The target is an RNA 2',3'-cyclic phosphodiesterase from Ectothiorhodospiraceae: MTQRMFFALWPDDALREAIQARVPDGHGGRRVARDNLHLTLAFIGAADTAYAECLSLAASTVTMEPFEFELTGLGCFRKPGVLWLGDVVPRDPLVRLAQDLNTALIPCGFKPEAREYRPHVTVARKLKAPVARAPIHPIRWSVDGFCLVVSQPGPDGVRYEVVQRYPV

The starting design is a 68-residue minibinder: MKRSREKEFRRAIRFARRYLSSRPARKYERELRRLLREGKVSRKAFRRIARKVMRELQKEKRRRRRRR

Structure prediction before any mutation:
Amino acid sequence: MTQRMFFALWPDDALREAIQARVPDGHGGRRVARDNLHLTLAFIGAADTAYAECLSLAASTVTMEPFEFELTGLGCFRKPGVLWLGDVVPRDPLVRLAQDLNTALIPCGFKPEAREYRPHVTVARKLKAPVARAPIHPIRWSVDGFCLVVSQPGPDGVRYEVVQRYPV
Amino acid sequence: MKRSREKEFRRAIRFARRYLSSRPARKYERELRRLLREGKVSRKAFRRIARKVMRELQKEKRRRRRRR
Repeated sequence: MTQRMFFALWPDDALREAIQARVPDGHGGRRVARDNLHLTLAFIGAADTAYAECLSLAASTVTMEPFEFELTGLGCFRKPGVLWLGDVVPRDPLVRLAQDLNTALIPCGFKPEAREYRPHVTVARKLKAPVARAPIHPIRWSVDGFCLVVSQPGPDGVRYEVVQRYPV
Repeated sequence: MKRSREKEFRRAIRFARRYLSSRPARKYERELRRLLREGKVSRKAFRRIARKVMRELQKEKRRRRRRR
């Protein structure tokens, strides 16, 4: 049995509303469902039971202090055609959390991505045309933990389920 | 909160039994069960033991590679 998994910051209802309010009209894409909004810390992909159990225990070793940041801009990734909110300020606490988590997962066989970590919230997909990068009215995000999330099939597409919260 | 953390202690016990060599598995299982029995299930206590278990797993993987 395998499940598709990732680690993320999981926004509350107020944050979800604020994020959705900043998404411009006319992008031609499909909006990400309110309940699926998140900021990925580490993408795992397919994991069998043994791998998932190891990752879960490894993530519990991560230490963090509460911090906050702002989402200050929007833009797109042309491939795969997604609109995002990001341009995180300050960067360092969030990048450090992602780095510490990625490092903690290595003993389980996790291979951190070599590319620069670019924290963002995907808000629309399948864009018909590029969207110019622009500032937004900042969204403040207070962080005191992170989550392990699994993808599950649902009647209207993928549905995410939080299966563990950290710190435990 | 405390109940959720007790679940994590029990998961760590199962992990140690399943994935570590017998001697370290018994060591960490014993320590985790003692804390659970006494209700001493603080976040710090769990993190400290989880780190030990993860270090042991890494050591065992290195030893297995050398024997191959």

The site centres on a target helix that presents A50, E53, C54, S56, L57, A58, S60 and T61, flanked by P107 and by the C-terminal stretch from Q164 to V168. It offers mostly aliphatic and small polar side chains, with a negative charge at E53. The binder lays its first and third helices against this surface. All structures and binding changes here are computed, and none has been measured in the lab.

The first step is R5I/R18Y/M54E. On the binder's first helix, R5 contacts target V168 and hydrogen-bonds to its backbone, and R18 forms a salt bridge with target E53. On the third, M54 rests against target L57 and A58. The combination is predicted to be strongly destabilizing for binding, and no reliable pose emerges. Losing the salt bridge or putting a carboxylate against aliphatic side chains could each be costly, but their effects cannot be separated.

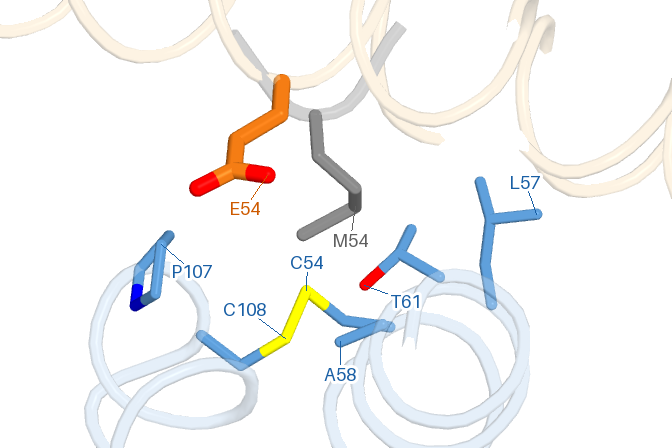
M54E, overlaid on the earlier pose near target L57 and A58, with the old side chain gray, the new one orange and target residues blue. Only one of the repeated predictions is pictured each time, with dashes for its possible hydrogen bonds; only those that persist from model to model count as bonds in the text.

Next comes E8M, at a first-helix glutamate that leans on target V168. Versus the best design so far, still the starting one, this variant is expected to be a much weaker binder. The pose changes, and M8 lands on target E53, C54 and L57. In this background the methionine seems to favor another, poorer arrangement.

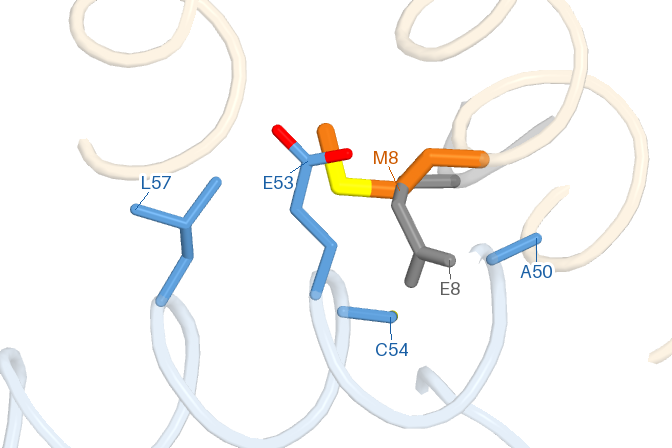
E8M near target E53, C54 and L57, with the old binder overlaid on the new pose.

Y19W replaces a first-helix tyrosine that sits on target A50 and hydrogen-bonds to target E53. Predicted binding is worse than for the starting design. Tryptophan keeps the contact with target A50 but makes no hydrogen bond, so the larger ring apparently does not make up for the missing hydroxyl.

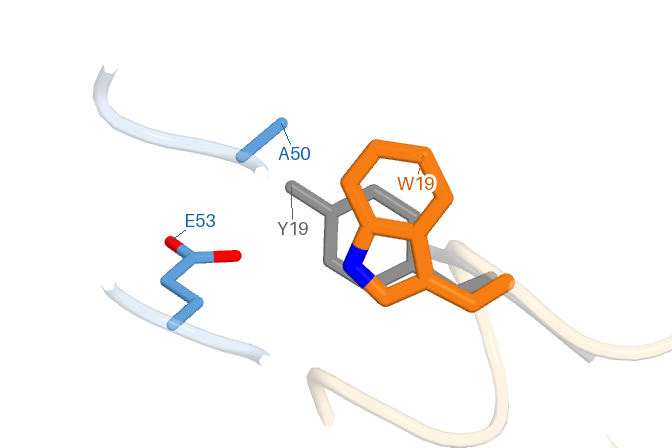
Y19W beside target A50 and E53.

R43K/A50F/K61A spans the third helix. R43 touches target P167 and hydrogen-bonds to the backbone of V168, binder A50 faces target L57, and K61 hydrogen-bonds to the backbone of target P107. Judged against the start, the trio confers greatly diminished binding in the prediction. The binder can no longer be placed with confidence. A phenyl ring may not fit where a methyl did, though the two backbone hydrogen bonds are also at risk.

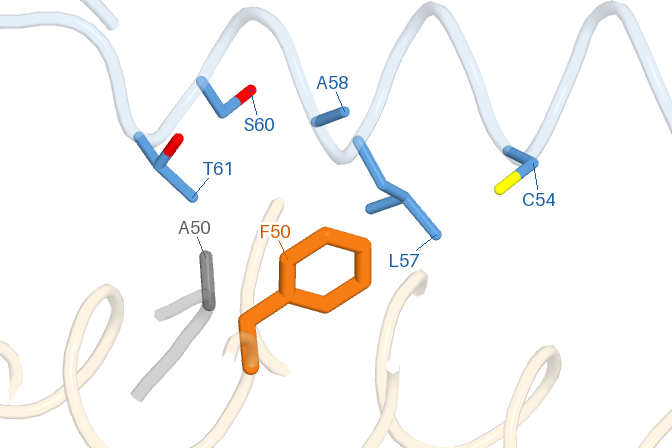
Binder A50F with target C54, L57, A58, S60 and T61.

In E8D/F46M/R51Q, the outgoing residues are E8 on target V168, third-helix F46 on target S60 and V168, and R51, which lies against target T61 and hydrogen-bonds to its backbone. The computed verdict is a large destabilization of binding, with no trustworthy pose. The shorter side chains at 8 and 51 might fall short of their partners, but no single mutation can be blamed.

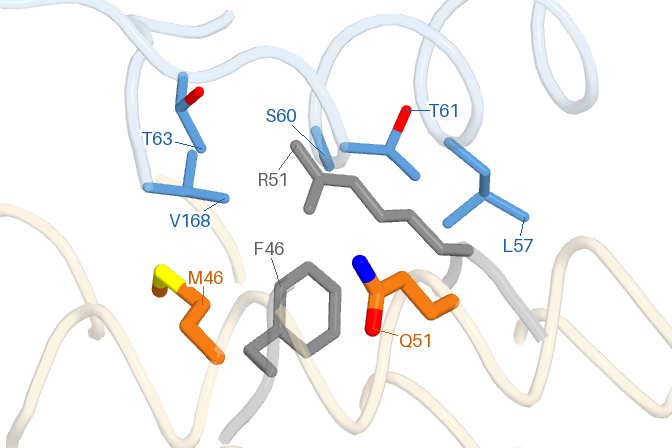
F46M and R51Q with target L57, S60, T61 and V168.

K61Q alone changes the lysine that hydrogen-bonds to the backbone of target P107. Versus the starting design, it is predicted to be about as good a binder, and it is not carried forward. Q61 makes the same hydrogen bond, while E8 picks up target Q164 and R43 adds packing against target V168. A neutral donor appears to serve here as well as a charged one.

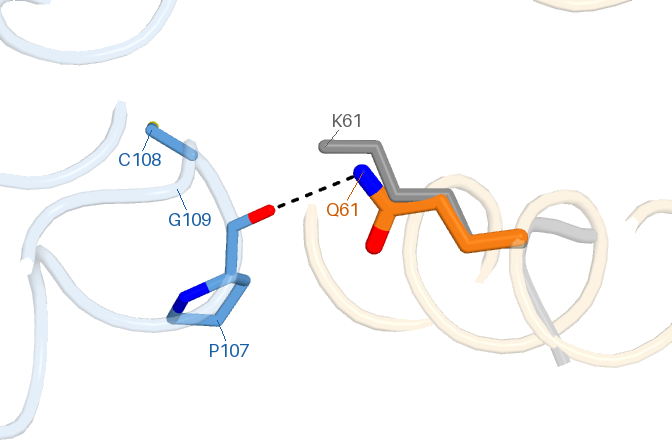
K61Q beside target P107, C108 and G109.

R18W puts an indole in place of the arginine paired with target E53. Modelled binding comes out far worse than at the start, and the pose is uncertain. Tryptophan cannot form the salt bridge and its bulk may be hard to accommodate, either of which could also apply to the tyrosine tried here earlier.

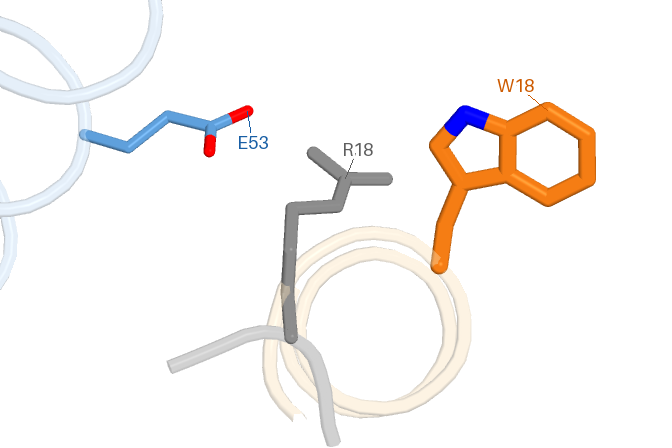
R18W near target E53, overlaid on the earlier pose.

R51W makes the same exchange at the arginine that both packs against target T61 and bonds to its backbone. Judged against the start, it is expected to confer sharply diminished binding. W51 still lies on the threonine, but the hydrogen bond is gone. This suggests that the backbone carbonyl needs a well-placed donor, for which packing is no substitute.

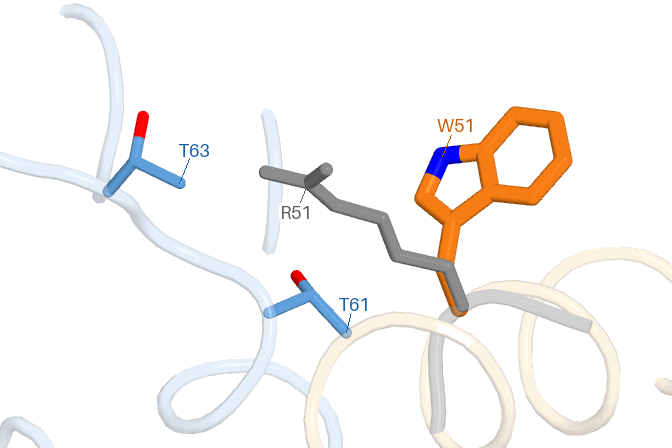
R51W beside target T61 and T63.

F15H/F46L/R47W alters three packing residues: first-helix F15 over target E53, C54 and L57, F46 over target S60 and V168, and R47 along target T61. The prediction has this as severely destabilizing for binding. There is no dependable pose to inspect. A polar histidine may cover target L57 poorly, or tryptophan may crowd T61, but both are guesses.

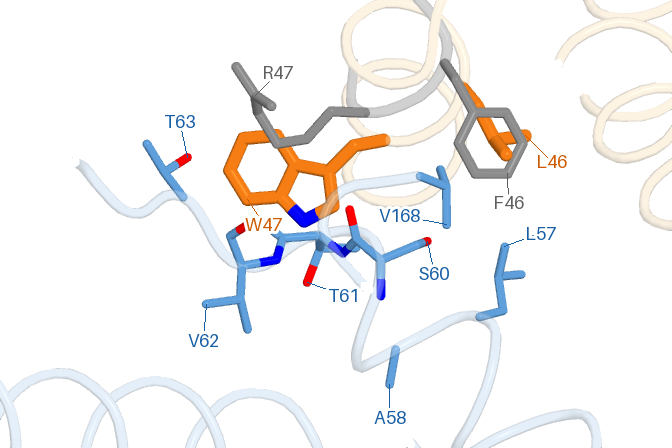
R47W and F46L near target S60, T61 and V168, overlaid on the earlier pose.

R43M/A50S/K61Q returns to the residues that meet target P167 and V168, L57, and P107, respectively. Versus the starting design, this is predicted to be by far the weaker binder, and its placement is unresolved. Since K61Q alone is neutral, suspicion falls on losing the hydrogen bond from R43, on setting a hydroxyl against target L57, or on both.

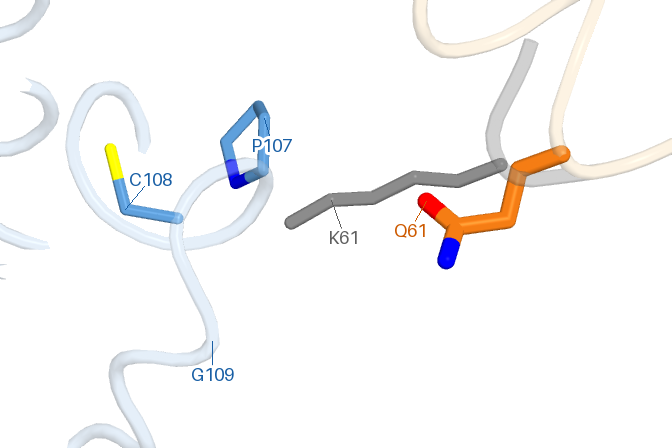
K61Q near target P107, C108 and G109, overlaid on the earlier pose.

The next step is M1S/F46L/M54L. M1 sits in a loop with no consistent target contact, F46 covers target S60 and V168, and M54 covers target L57 and A58. Predicted binding is better, and this becomes the best design so far. L54 keeps both partners, L46 only grazes its two, and S1 stays free. The hydrogen bond from R5 to target V168 disappears, as does the contact of binder V53 with target L57, so the contacts alone do not explain the gain.

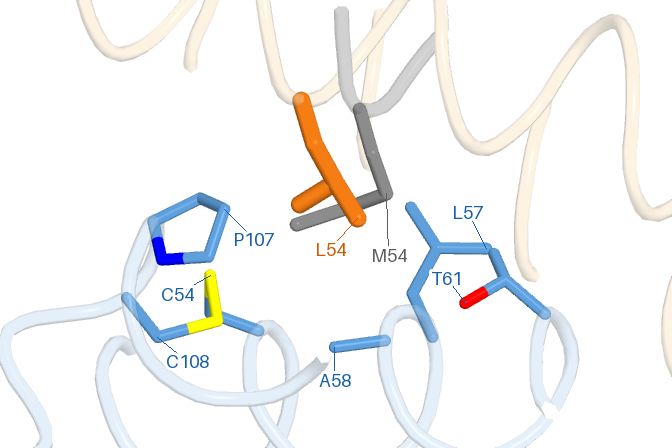
M54L among target C54, L57, A58 and P107.

L54M then reverts just the leucine lying on target L57 and A58. Judged against the new best design so far, it confers diminished binding in the prediction, so leucine stays. Methionine actually reaches further, adding target C54 and P107, and the binder's own L57 also meets that proline. This isolates a contribution from L54, perhaps because a compact, branched side chain loses less freedom on binding than a flexible one.

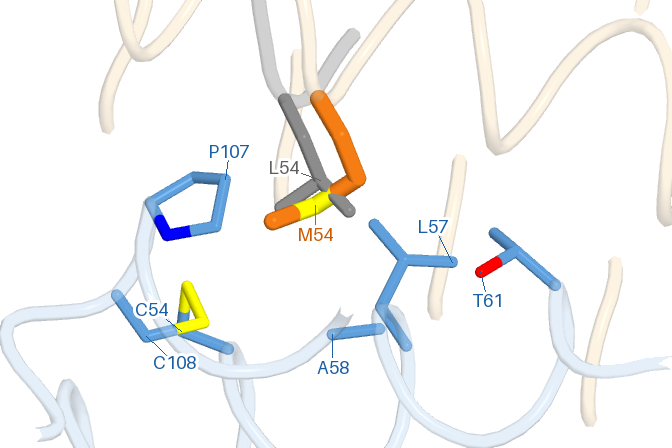
L54M among target C54, L57, A58 and P107.

E8K/Y19L/R43A changes residues at both ends of the site. E8 touches target V168, Y19 touches target A50 and hydrogen-bonds to E53, and R43 lies on target P167 and V168, bonding to the latter's backbone. The computed effect on binding is heavily destabilizing, and no convincing pose is found. Neither leucine nor alanine can supply the old side-chain hydrogen bonds, and the charge reversal at 8 may add to the cost.

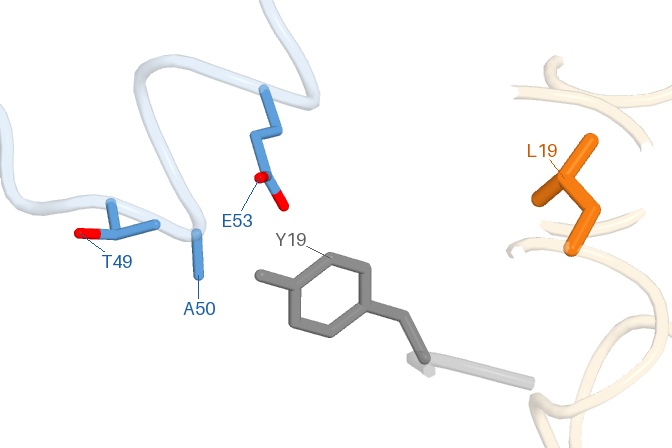
Y19L near target T49, A50 and E53, overlaid on the earlier pose.

E8H/R11N/Y19Q stays within the first helix, replacing E8 on target V168, R11 with its hydrogen bond to target Q164, and Y19 on target A50 and E53. Versus the best design so far, the variant is expected to be the weaker binder. H8 hydrogen-bonds to target Q164 and packs against it, Y166 and V168. However, N11 merely brushes target S56, Q19 retains only target A50, and R43 leaves target P167. These losses probably outweigh the gains, which include new contacts from binder K7, L46 and V53.

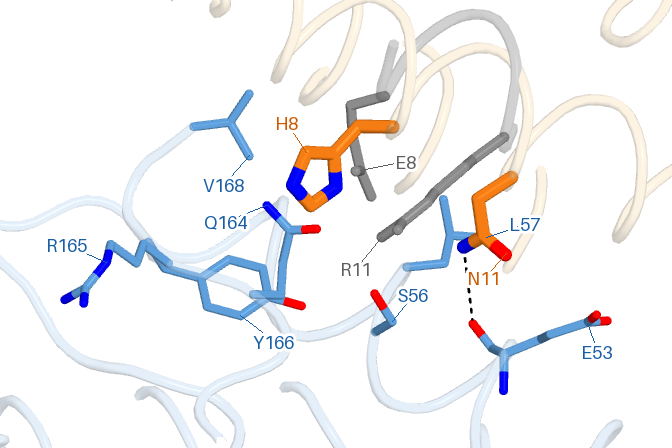
E8H and R11N with target S56, Q164, Y166 and V168.

E8M is now made in the M1S/F46L/M54L background, where the glutamate still rests on target V168. Modelled binding is better, and the mutation is carried forward. M8 settles between the target's helix and its C-terminal stretch, touching S56, L57, S60, Q164, Y166 and V168, while L46 closes on target S60. The same mutation fares very badly in the starting design. A plausible explanation is that F46 occupies the space by target S60 and V168 and the smaller leucine frees it, although no variant tests this alone.

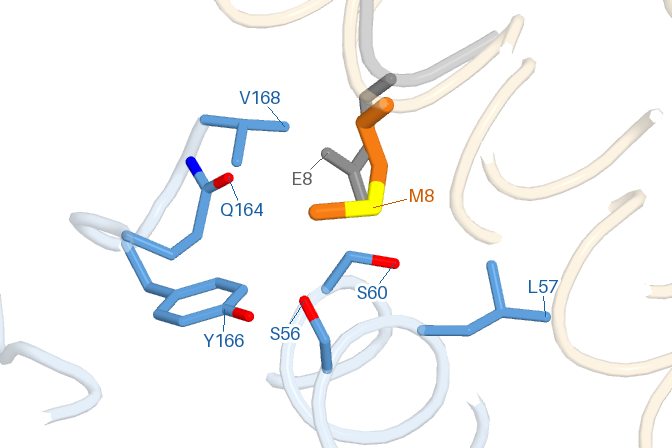
E8M among target S56, L57, S60, Q164, Y166 and V168.

R11A/F15L/K61H is built on that design, in which R11 hydrogen-bonds to target S56 and Q164, F15 covers target E53, C54 and L57, and K61 bonds to the backbone of target P107. Judged against the best design so far, it confers essentially no change in predicted binding and is not kept. A11 touches target E53, L15 holds target C54 and L57, and H61 scarcely reaches the proline. L46 leaves target S60, but binder S4, K7 and R14 engage target V168, Q164 and E53, respectively, which may offset the losses.

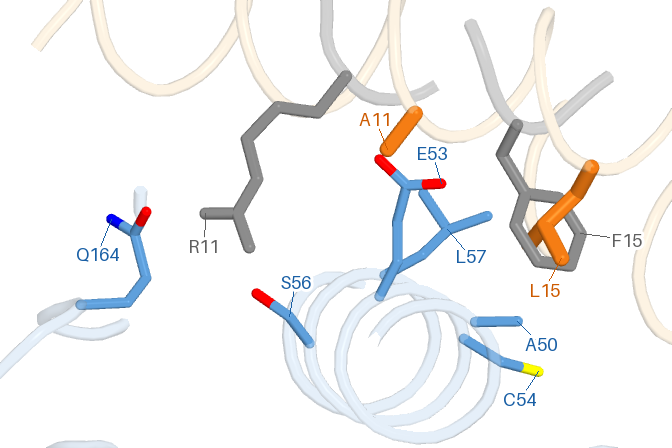
F15L and R11A with target E53, C54, S56, L57 and Q164.

The best design overall is M1S/E8M/F46L/M54L, which has a confidently modelled interface and is predicted to bind far better than the start. Its sequence is: SKRSREKMFRRAIRFARRYLSSRPARKYERELRRLLREGKVSRKALRRIARKVLRELQKEKRRRRRRR

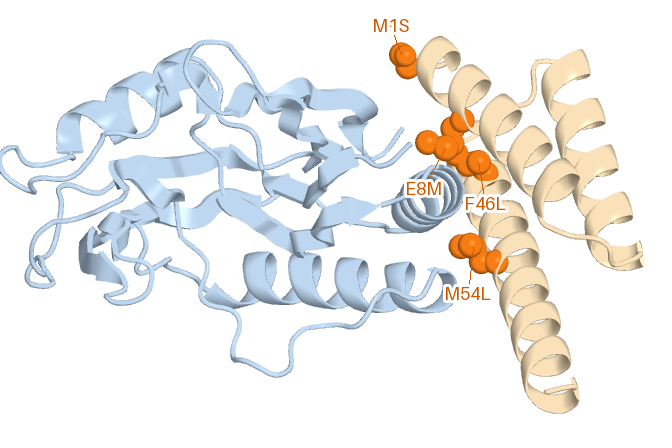
The final complex, with the target pale blue, the binder pale orange and the side chains that differ from the start as orange spheres.

Against this target, the predictions favor a well-fitted hydrophobic core around target L57. That means methionine at binder position 8, reaching toward target Y166 and V168, in a background with leucine at 46, and leucine over methionine at 54, against target A58. Binder A12, A50 and F15 complete the cover of target L57. Alanine is the safer choice at 50, though its replacements were tried only in combination.

Around that core, the predictions favor hydrogen-bond donors to the target's backbone: R51 to target T61, probably R43 to target V168, and lysine or glutamine at 61 to target P107. Positions 11, 15 and 61 have some latitude, at least when changed together. Binder R18 and Y19 are worth keeping, even though their initial bonds to target E53 are absent from the final model. The things to avoid are tryptophan at 18, 19 or 51 and, more tentatively, a charge at 54. Extra contacts do not by themselves improve predicted binding, and the value of methionine at 8 depends on the rest of the binder.